User: The site on the target AiiA_2 mixes exposed hydrophobic side chains with acidic and basic ones. How can a nanobody cover the greasy parts while finding partners for the charges?

Target: MTWEVFALRYGERSGRTRADSFIFDDDHAAPHDIDYFMWLLRRGDETILVDTGYDDAEAARRGRPILLPPQNALAPFGLTPEGIDTLICTHLHYDHAGGLHLFPNARIHLQAAEMAYATGPCMCHDTLRMPFTADHVCEAVRRLYSGQVVFHDGDAQIADGVTVHRIGGHSRGLQAVRVRTEAGWLVLASDATHFYENYLAEKPFPIVADVAEMLDGFGKLRRLASRPELIVPGHDPLVRRLFPRVEGTAEAWRLDRGPTGDLPDHR

Starting nanobody: EVKLVESGGGLVQPGGSLRLSCAASGSIFTFYLMGWYRQTPGKQRDLVADISKSGTTVYGDSVKGRFTISRDNTKNTVYLQMNSLKPEDTAVYYCYGMLSITRSYWGQGTQVTVSS

Co-folded model of the target and the binder:
């Protein structure tokens, strides 16, 4: 039995250029907007949430308004934050783990390498620390001590037809989520590739712990998906053009049937 | 219209070699990815190898070290050199080309049979 997969857009940023999205790019000044997503997997009565966005406190600290609070994003699906029992956290950056406290009953699936990275000596460097917020990392630690964290080491099955895979690169323990869908094996890449152009043009995102590992990660994504068009980037506004919007929602898109939209030929 | 045409399949003894070719026509743009998938009856297509327009290759685990993919961007053509062939390599091999996220194309398939 295959899973339904939904992208839930909770934020956006304009005023960015290609310099913010790609290393080794010649068109540095061209505008390049970003979206913020979390994802919902559903199979009958089973649900799995992937990532948590960030909360109001983080939105204020960074000047990044929330477009859609988690309770509003989940309500069209008949779900509440308290009703989420299973959560995959792709990595501990602010825009993926910043809402962990909003999901108090969830078992959290996390790579051990990500916790080690976020609590380890690399965080003494401002450059590596800046996409983290200490309160979010501390929340993950508190959830560990409450018995709510399930650590993985590389590849793991979360449910029938749902697996996680450490990719690394962007952060040491970043994991992608592989989902069996009607369209085939779909990969929620998260920040293994922020945009379609990152992996298609082999141009890494500038917030990166290991450039070589990120570049190798693009190949791992291609091996995990049934075909390349089923690799879904973590932050690309093009997702909203390539996939159908869920009727009756403001900010949900259906991924499990594959892309149906057309784009101009690649950049 | 975009078409992918495979050639080079056939029957070969174990340990032998084959070279597959796939030429794309009908596009003025270079494909982001070109590659090969294979399928045995009752199974899904599995990635054999692909190659990006910059020349970066990805191989399936079972063929790594034995198969070599290459491409000619000026001809929109992809090649697969298959060495040290084994009976488990027997499959229909499909050419794949990705022009954009919603414009990907498959060839008709070419049979490769490895048998004594």
């Amino acid at each position: 039995m295959t899973w339904e997969v939904f992208a839930l857009r909770y934020g956006e940023r304009s005023g960015r250029t290609r310099a913010d999205s790609f290393i080794f790019d010649d068109d540095h000044a061209a505008p390049h907007d970003i979206d913020y997503f979390m994802w919902l997997l559903r199979r009958g009565d089973e649900t799995i949430l992937v990532d948590t966005g960030y909360d109001d406190a983080e939105a204020a600290r960074r000047g990044r308004p929330i477009l859609l609070p988690p309770q509003n994003a989940l309500a069209p699906f008949g779900l509440t934050p308290e009703g989420i029992d299973t959560l995959i956290c792709t990595h501990l950056h602010y825009d993926h783990a910043g809402g962990l406290h909003l999901f108090p009953n969830a078992r959290i699936h996390l790579q051990a390498a990500e916790m080690a990275y976020a609590t380890g000596p690399c965080m003494c460097h401002d450059t590596l620390r800046m996409p983290f917020t200490a309160d979010h990392v501390c929340e993950a630690v508190r959830r560990l001590y409450s018995g709510q964290v399930v650590f993985h080491d590389g590849d793991a099955q979360i449910a029938d037809g749902v697996t996680v895979h450490r990719i690394g690169g962007h952060s040491r323990g970043l994991q992608a989520v592989r989902v069996r869908t009607e369209a085939g094996w779909l990969v929620l890449a998260s920040d293994a590739t922020h945009f379609y152009e990152n992996y298609l043009a082999e141009k890494p995102f500038p917030i990166v712990a290991d450039v070589a590992e990120m570049l190798d990660g693009f190949g791992k994504l291609r091996r995990l998906a049934s075909r390349p068009e089923l690799i879904v980037p973590g932050h690309d506004p093009l997702v909203r053009r390539l996939f159908p919007r869920v009727e009756g929602t403001a900010e949900a898109w259906r991924l499990d049937r594959g892309p149906t939209g057309d784009l101009p030929d690649h950049r | 219209e975009v078409k992918l045409v495979e050639s080079g399949g056939g029957l070969v003894q174990p340990g032998g070699s084959l070279r597959l070719s796939c030429a794309a026509s009908g596009s003025i743009f270079t494909f982001y990815l070109m590659g090969w998938y294979r399928q045995t009856p009752g199974k899904q297509r599995d990635l054999v190898a692909d190659i990006s327009k910059s020349g970066t290759t990805v191989y399936g685990d079972s063929v790594k070290g034995r198969f070599t993919i290459s491409r000619d961007n000026t001809k929109n053509t992809v090649y697969l050199q298959m060495n040290s062939l084994k009976p488990e390599d027997t499959a229909v091999y499909y050419c794949y080309g990705m022009l954009s996220i919603t414009r990907s194309y498959w060839g008709q398939g070419t049979q490769v049979t490895v048998s004594s």

Reply: That depends on the reach, shape and polarity of each side chain. All structures and outcomes here are computed, and none is confirmed by experiment. Numbering is sequential along each chain, with no antibody scheme. Mutations are always in the binder, and each mutant is compared with the running best.

User: Say whether Val58 to Asn with Met98 to Leu hurts or helps binding.

Reply: It helps, by prediction, and becomes the running best. In CDR2, Asn58 keeps valine's packing against the target's helical Gly219 and Arg223 and adds a hydrogen bond to that arginine. In CDR3, Leu98 still touches the target's Glu229 but gives up Leu200 and Pro228. The new bond may explain the gain, though neither mutation is tested alone.

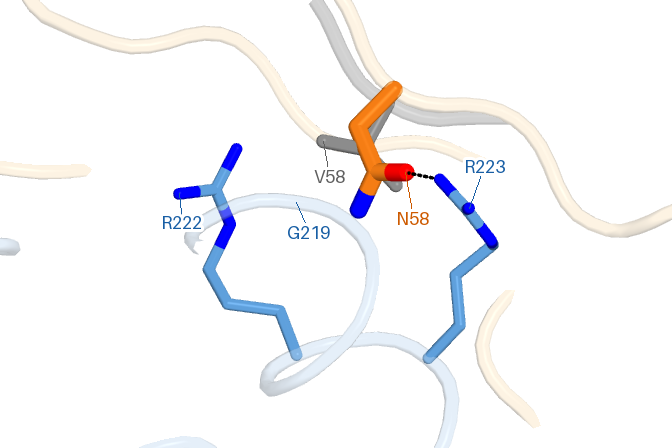
Val58 to Asn beside Gly219, Arg222 and Arg223, with the old side chain gray, the new one orange and target residues blue. The close-ups each come from a single predicted structure, whose polar contacts are dashed; the description keeps to bonds found in a majority of the models.

User: Does Thr56 to Lys with Asn58 to Glu loosen the hold?

Reply: Yes, the predicted hold is greatly reduced, so both are dropped. Lys56 abandons threonine's hydrogen bond to the target's Glu202 and reaches its Asp216 and Leu215 backbone instead. Glu58 forms a salt bridge with the target's Arg223. Exposed charge pairs may repay too little of the cost of shedding water.

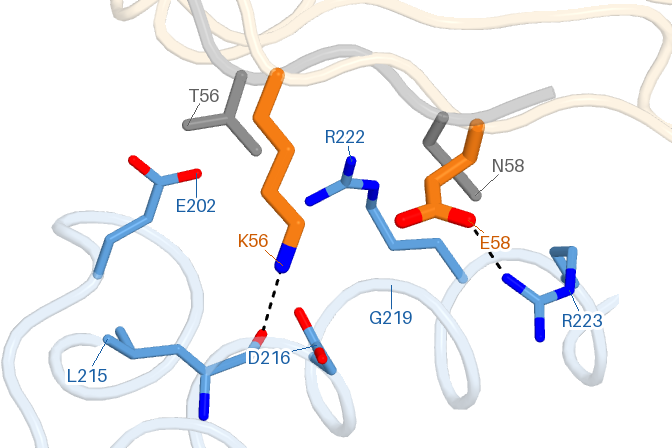
Thr56 to Lys and Asn58 to Glu, with the target's Glu202, Leu215, Asp216 and Arg223.

User: Is the mutant with Ser54 to Tyr and Tyr96 to Asp a weaker or stronger partner?

Reply: Far weaker, the prediction suggests, and it is discarded. Ser54 in CDR2 hydrogen-bonds to the target's Glu202, while Tyr96 in CDR3 rests on its Pro228 and bonds to Glu229. The mutant cannot be placed reliably, but losing the ring and bringing an acid near Glu229 could both be costly.

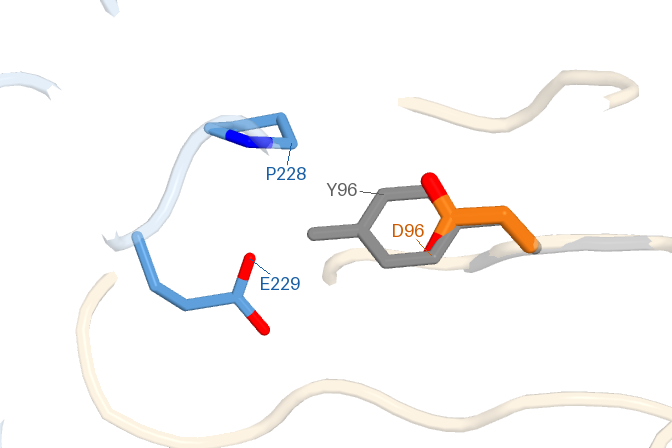
Tyr96 to Asp, laid onto the earlier pose beside the target's Pro228 and Glu229.

User: Do Leu33 to Tyr and Leu98 to Ile hurt or help?

Reply: They hurt predicted binding and are not kept. Leu33 in CDR1 lies against the target's Arg222 and Pro228. Tyrosine leaves that proline, touches Leu200 and bonds to Arg222 and the Tyr199 backbone. Ile98 trades the target's Glu229 for Leu200 and Pro228. The binder shifts and its Tyr96 loses the bond to Glu229, which may outweigh the additions.

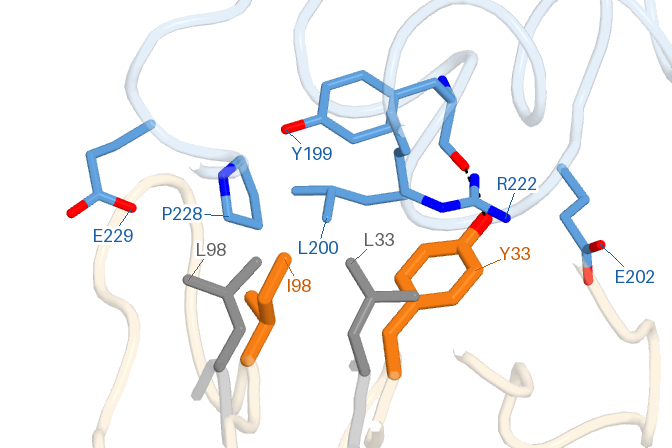
Leu33 to Tyr and Leu98 to Ile, with the target's Tyr199, Leu200, Arg222, Pro228 and Glu229.

User: Does Leu33 to Ile with Ser104 to Gly reduce the hold?

Reply: No, the modelled hold becomes firmer, making this the running best. Ile33 preserves the packing on the target's Arg222 and Pro228. In CDR3, Gly104 replaces serine's bond to the target's Glu229 with a backbone one. The binder's Thr102 gains packing on Leu242 and Pro259, and its Arg103 pairs with Asp262. Glycine's flexibility may let the loop settle, though isoleucine could also contribute.

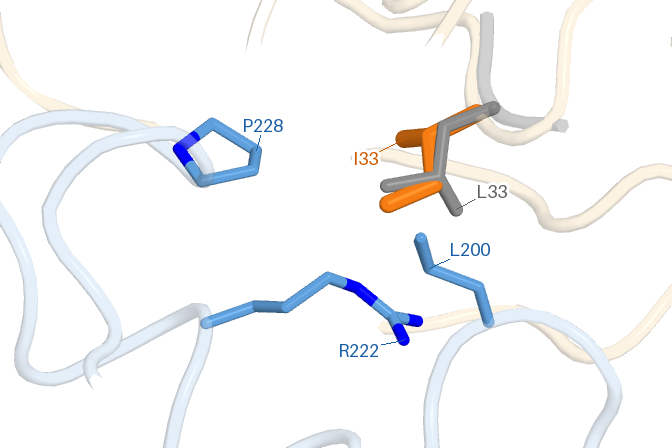
Leu33 to Ile among the target's Leu200, Arg222 and Pro228.

User: Do Phe29 to Tyr and Ser54 to Asp make a weaker or stronger partner?

Reply: Weaker, as computed, so neither stays. In CDR1, Tyr29 keeps phenylalanine's contact with the target's His266 but loses Arg267, which the binder's Tyr32 and Ile101 pick up. Asp54 replaces a hydrogen bond to the target's Glu202 with a nearby negative charge, so repulsion is a plausible cause.

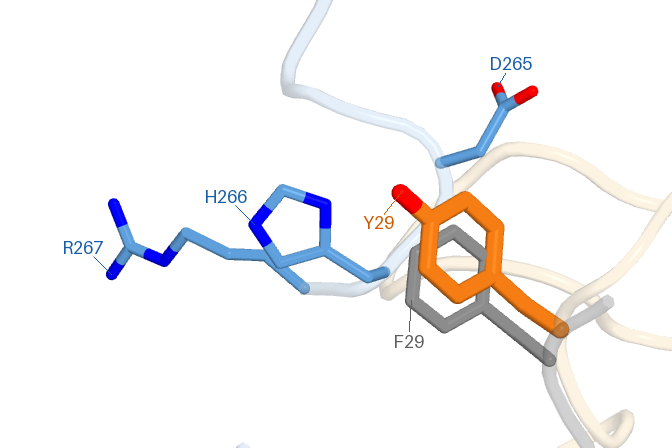
Phe29 to Tyr beside the target's Asp265, His266 and Arg267.

User: Say whether Asp50 to Glu with Thr56 to Asp hurts or helps.

Reply: It hurts badly in the prediction and is set aside. Asp50 in CDR2 forms a salt bridge with the target's Arg222, and Thr56 bonds to its Glu202. No dependable arrangement emerges for the mutant. The longer acid may fit the arginine poorly, and Asp56 could repel Glu202.

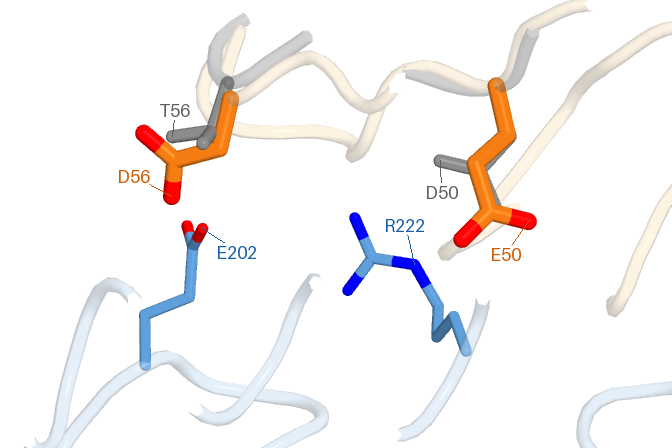
Asp50 to Glu and Thr56 to Asp, laid onto the earlier pose near the target's Glu202 and Arg222.

User: Do Leu99 to Glu and Arg103 to Lys, both in CDR3, weaken the hold?

Reply: No, it is predicted to tighten, and this becomes the running best. Leu99 leans on the target's His266, whereas Glu99 bonds to it through the binder's backbone. Lys103 gives up arginine's salt bridge to the target's Asp262 and only grazes Glu229. The binder's Tyr32 and Ile101 gain contact with Arg267, but that also happens in the Tyr29 and Asp54 mutant, so the contacts leave the gain partly unexplained.

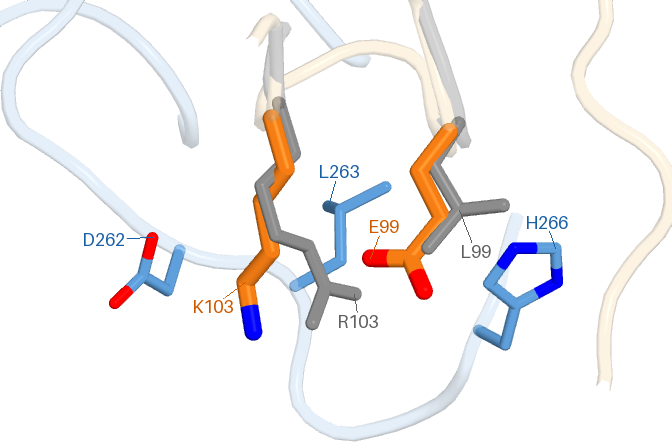
Leu99 to Glu and Arg103 to Lys, with the target's Asp262, Leu263 and His266.

User: Is the mutant with Glu99 to Asp and Ile101 to Leu weaker or stronger?

Reply: Much weaker, according to the model, and it is dropped. Asp99 has no lasting contact, so the bond to the target's His266 disappears. Ile101 in CDR3 packs against the target's Tyr196, Leu263 and Arg267, with a backbone bond to the last. Leucine swaps Arg267 for Leu200 and His266. These small changes may unseat CDR3 from the target's C-terminal tail.

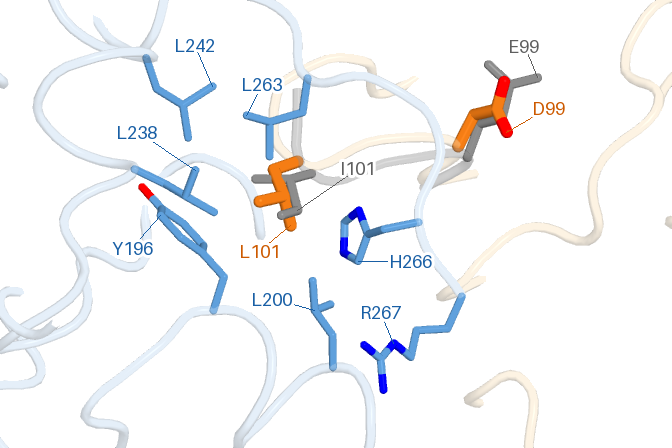
Glu99 to Asp and Ile101 to Leu, with the target's Tyr196, Leu200, Leu263, His266 and Arg267.

User: Does Asn58 to Glu with Tyr96 to Leu hurt or help?

Reply: It hurts predicted binding severely, so the running best stands. Asn58 by now bonds to the target's Gly219 backbone as well as Arg223, and Tyr96 bonds to its Glu229. The mutant's placement is uncertain, but neither a charged glutamate nor a leucine side chain can donate a hydrogen bond, which may matter.

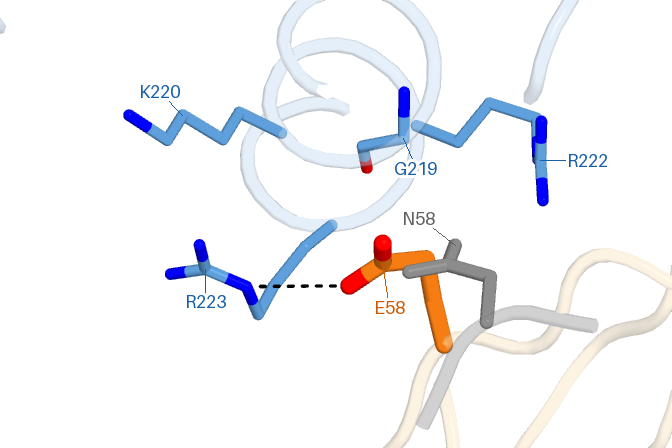
Asn58 to Glu beside the target's Gly219, Lys220, Arg222 and Arg223.

User: Do Tyr32 to Asp and Asp50 to Glu reduce the hold?

Reply: Yes, the expected hold falls sharply, with no trustworthy pose, and both are rejected. Tyr32 in CDR1 covers the target's Leu200 and Arg267, which a small acid can hardly do. Glu50 again alters the salt-bridge partner of the target's Arg222, but it always comes with another mutation, so its share is unclear.

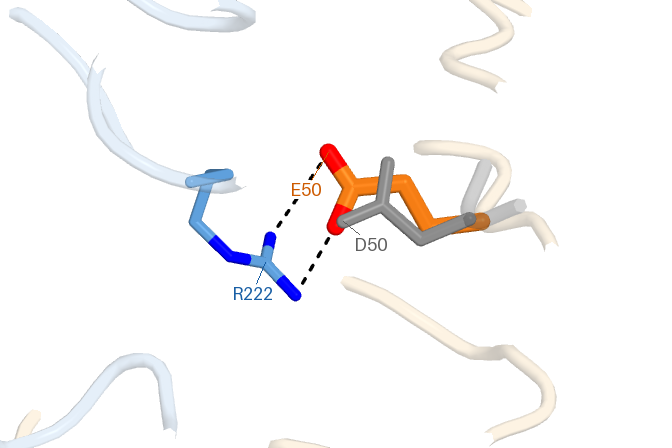
Asp50 to Glu beside the target's Arg222.

User: Is the mutant with Phe29 to Thr and Asn58 to Thr a weaker or stronger partner?

Reply: Far weaker, by prediction, and it goes no further. Thr29 loses the ring's contact with the target's His266, and the binder's Glu99 and Ser100 let go of it too. Thr58 keeps its packing but exchanges asparagine's bonds to the target's Gly219 and Arg223 for one to Arg222. Either loss could be responsible.

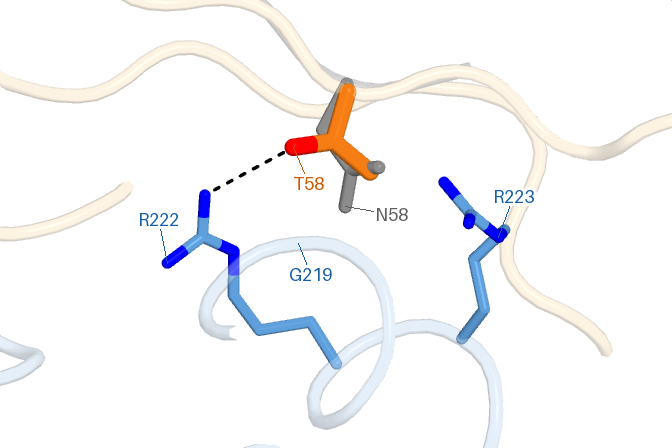
Asn58 to Thr among the target's Gly219, Arg222 and Arg223.

User: Say whether Tyr96 to Phe with Ile101 to Phe hurts or helps.

Reply: It greatly hurts computed binding, and neither is kept. Phe96 still packs on the target's Pro228 and Glu229 but lacks the hydroxyl that bonds to the glutamate. Phe101 stays on the target's Tyr196 while leaving Leu263 and Arg267 for Glu197, Leu200 and Leu238. Contacts with His266 vanish too, suggesting that the larger ring draws CDR3 off the tail.

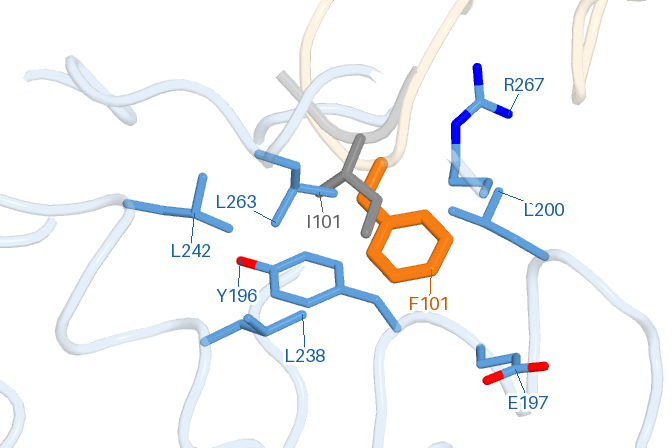
Ile101 to Phe, with the target's Tyr196, Glu197, Leu200, Leu238, Leu263 and Arg267.

User: Do Leu98 to Val and Gly104 to Asn loosen the hold?

Reply: Yes, by a wide predicted margin, so both are dropped. Val98 loses leucine's packing on the target's Glu229 and just brushes Leu200. Asn104 scarcely meets Glu229, where glycine makes a backbone bond. The binder moves and its CDR1 loses the target's His266 and Arg267, perhaps because the anchoring around Glu229 is weakened.

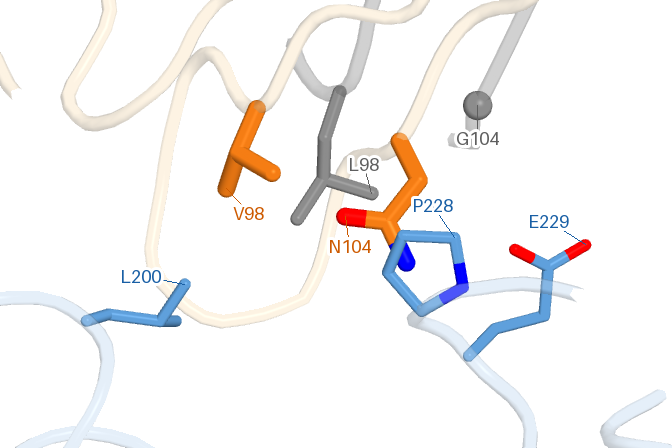
Leu98 to Val and Gly104 to Asn, with the target's Leu200, Pro228 and Glu229.

User: Which design is best overall?

Reply: The one carrying Leu33 to Ile, Val58 to Asn, Met98 to Leu, Leu99 to Glu, Arg103 to Lys and Ser104 to Gly. It is predicted to bind far better than the start, with a confidently modelled interface.

Final nanobody: EVKLVESGGGLVQPGGSLRLSCAASGSIFTFYIMGWYRQTPGKQRDLVADISKSGTTNYGDSVKGRFTISRDNTKNTVYLQMNSLKPEDTAVYYCYGLESITKGYWGQGTQVTVSS

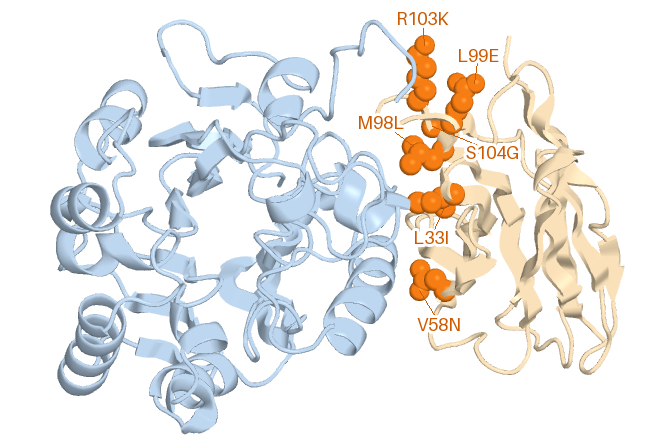
The final complex, with the target pale blue, the binder pale orange and side chains that differ from the start as orange spheres.

User: What does this target want from a binder?

Reply: Since mutations come in pairs, individual preferences are inferences. In CDR2, the predictions favor small hydroxyl donors, Ser52, Ser54 and Thr56, around the target's Glu202, the short acid Asp50 at its Arg222, and the neutral amide Asn58 at its Gly219 and Arg223.

Around the target's Pro228 and Glu229, they favor aliphatic Ile33 and Leu98, both the ring and hydroxyl of Tyr96, and a backbone bond from Gly104. Along the target's tail, they favor aromatic Phe29 and Tyr32, Glu99 beside His266, and the compact, branched Ile101 between Tyr196, Leu263 and Arg267.

They argue against acids facing the target's Glu202, extra bulk at binder positions 33 and 101, and trading established hydrogen bonds for new salt bridges.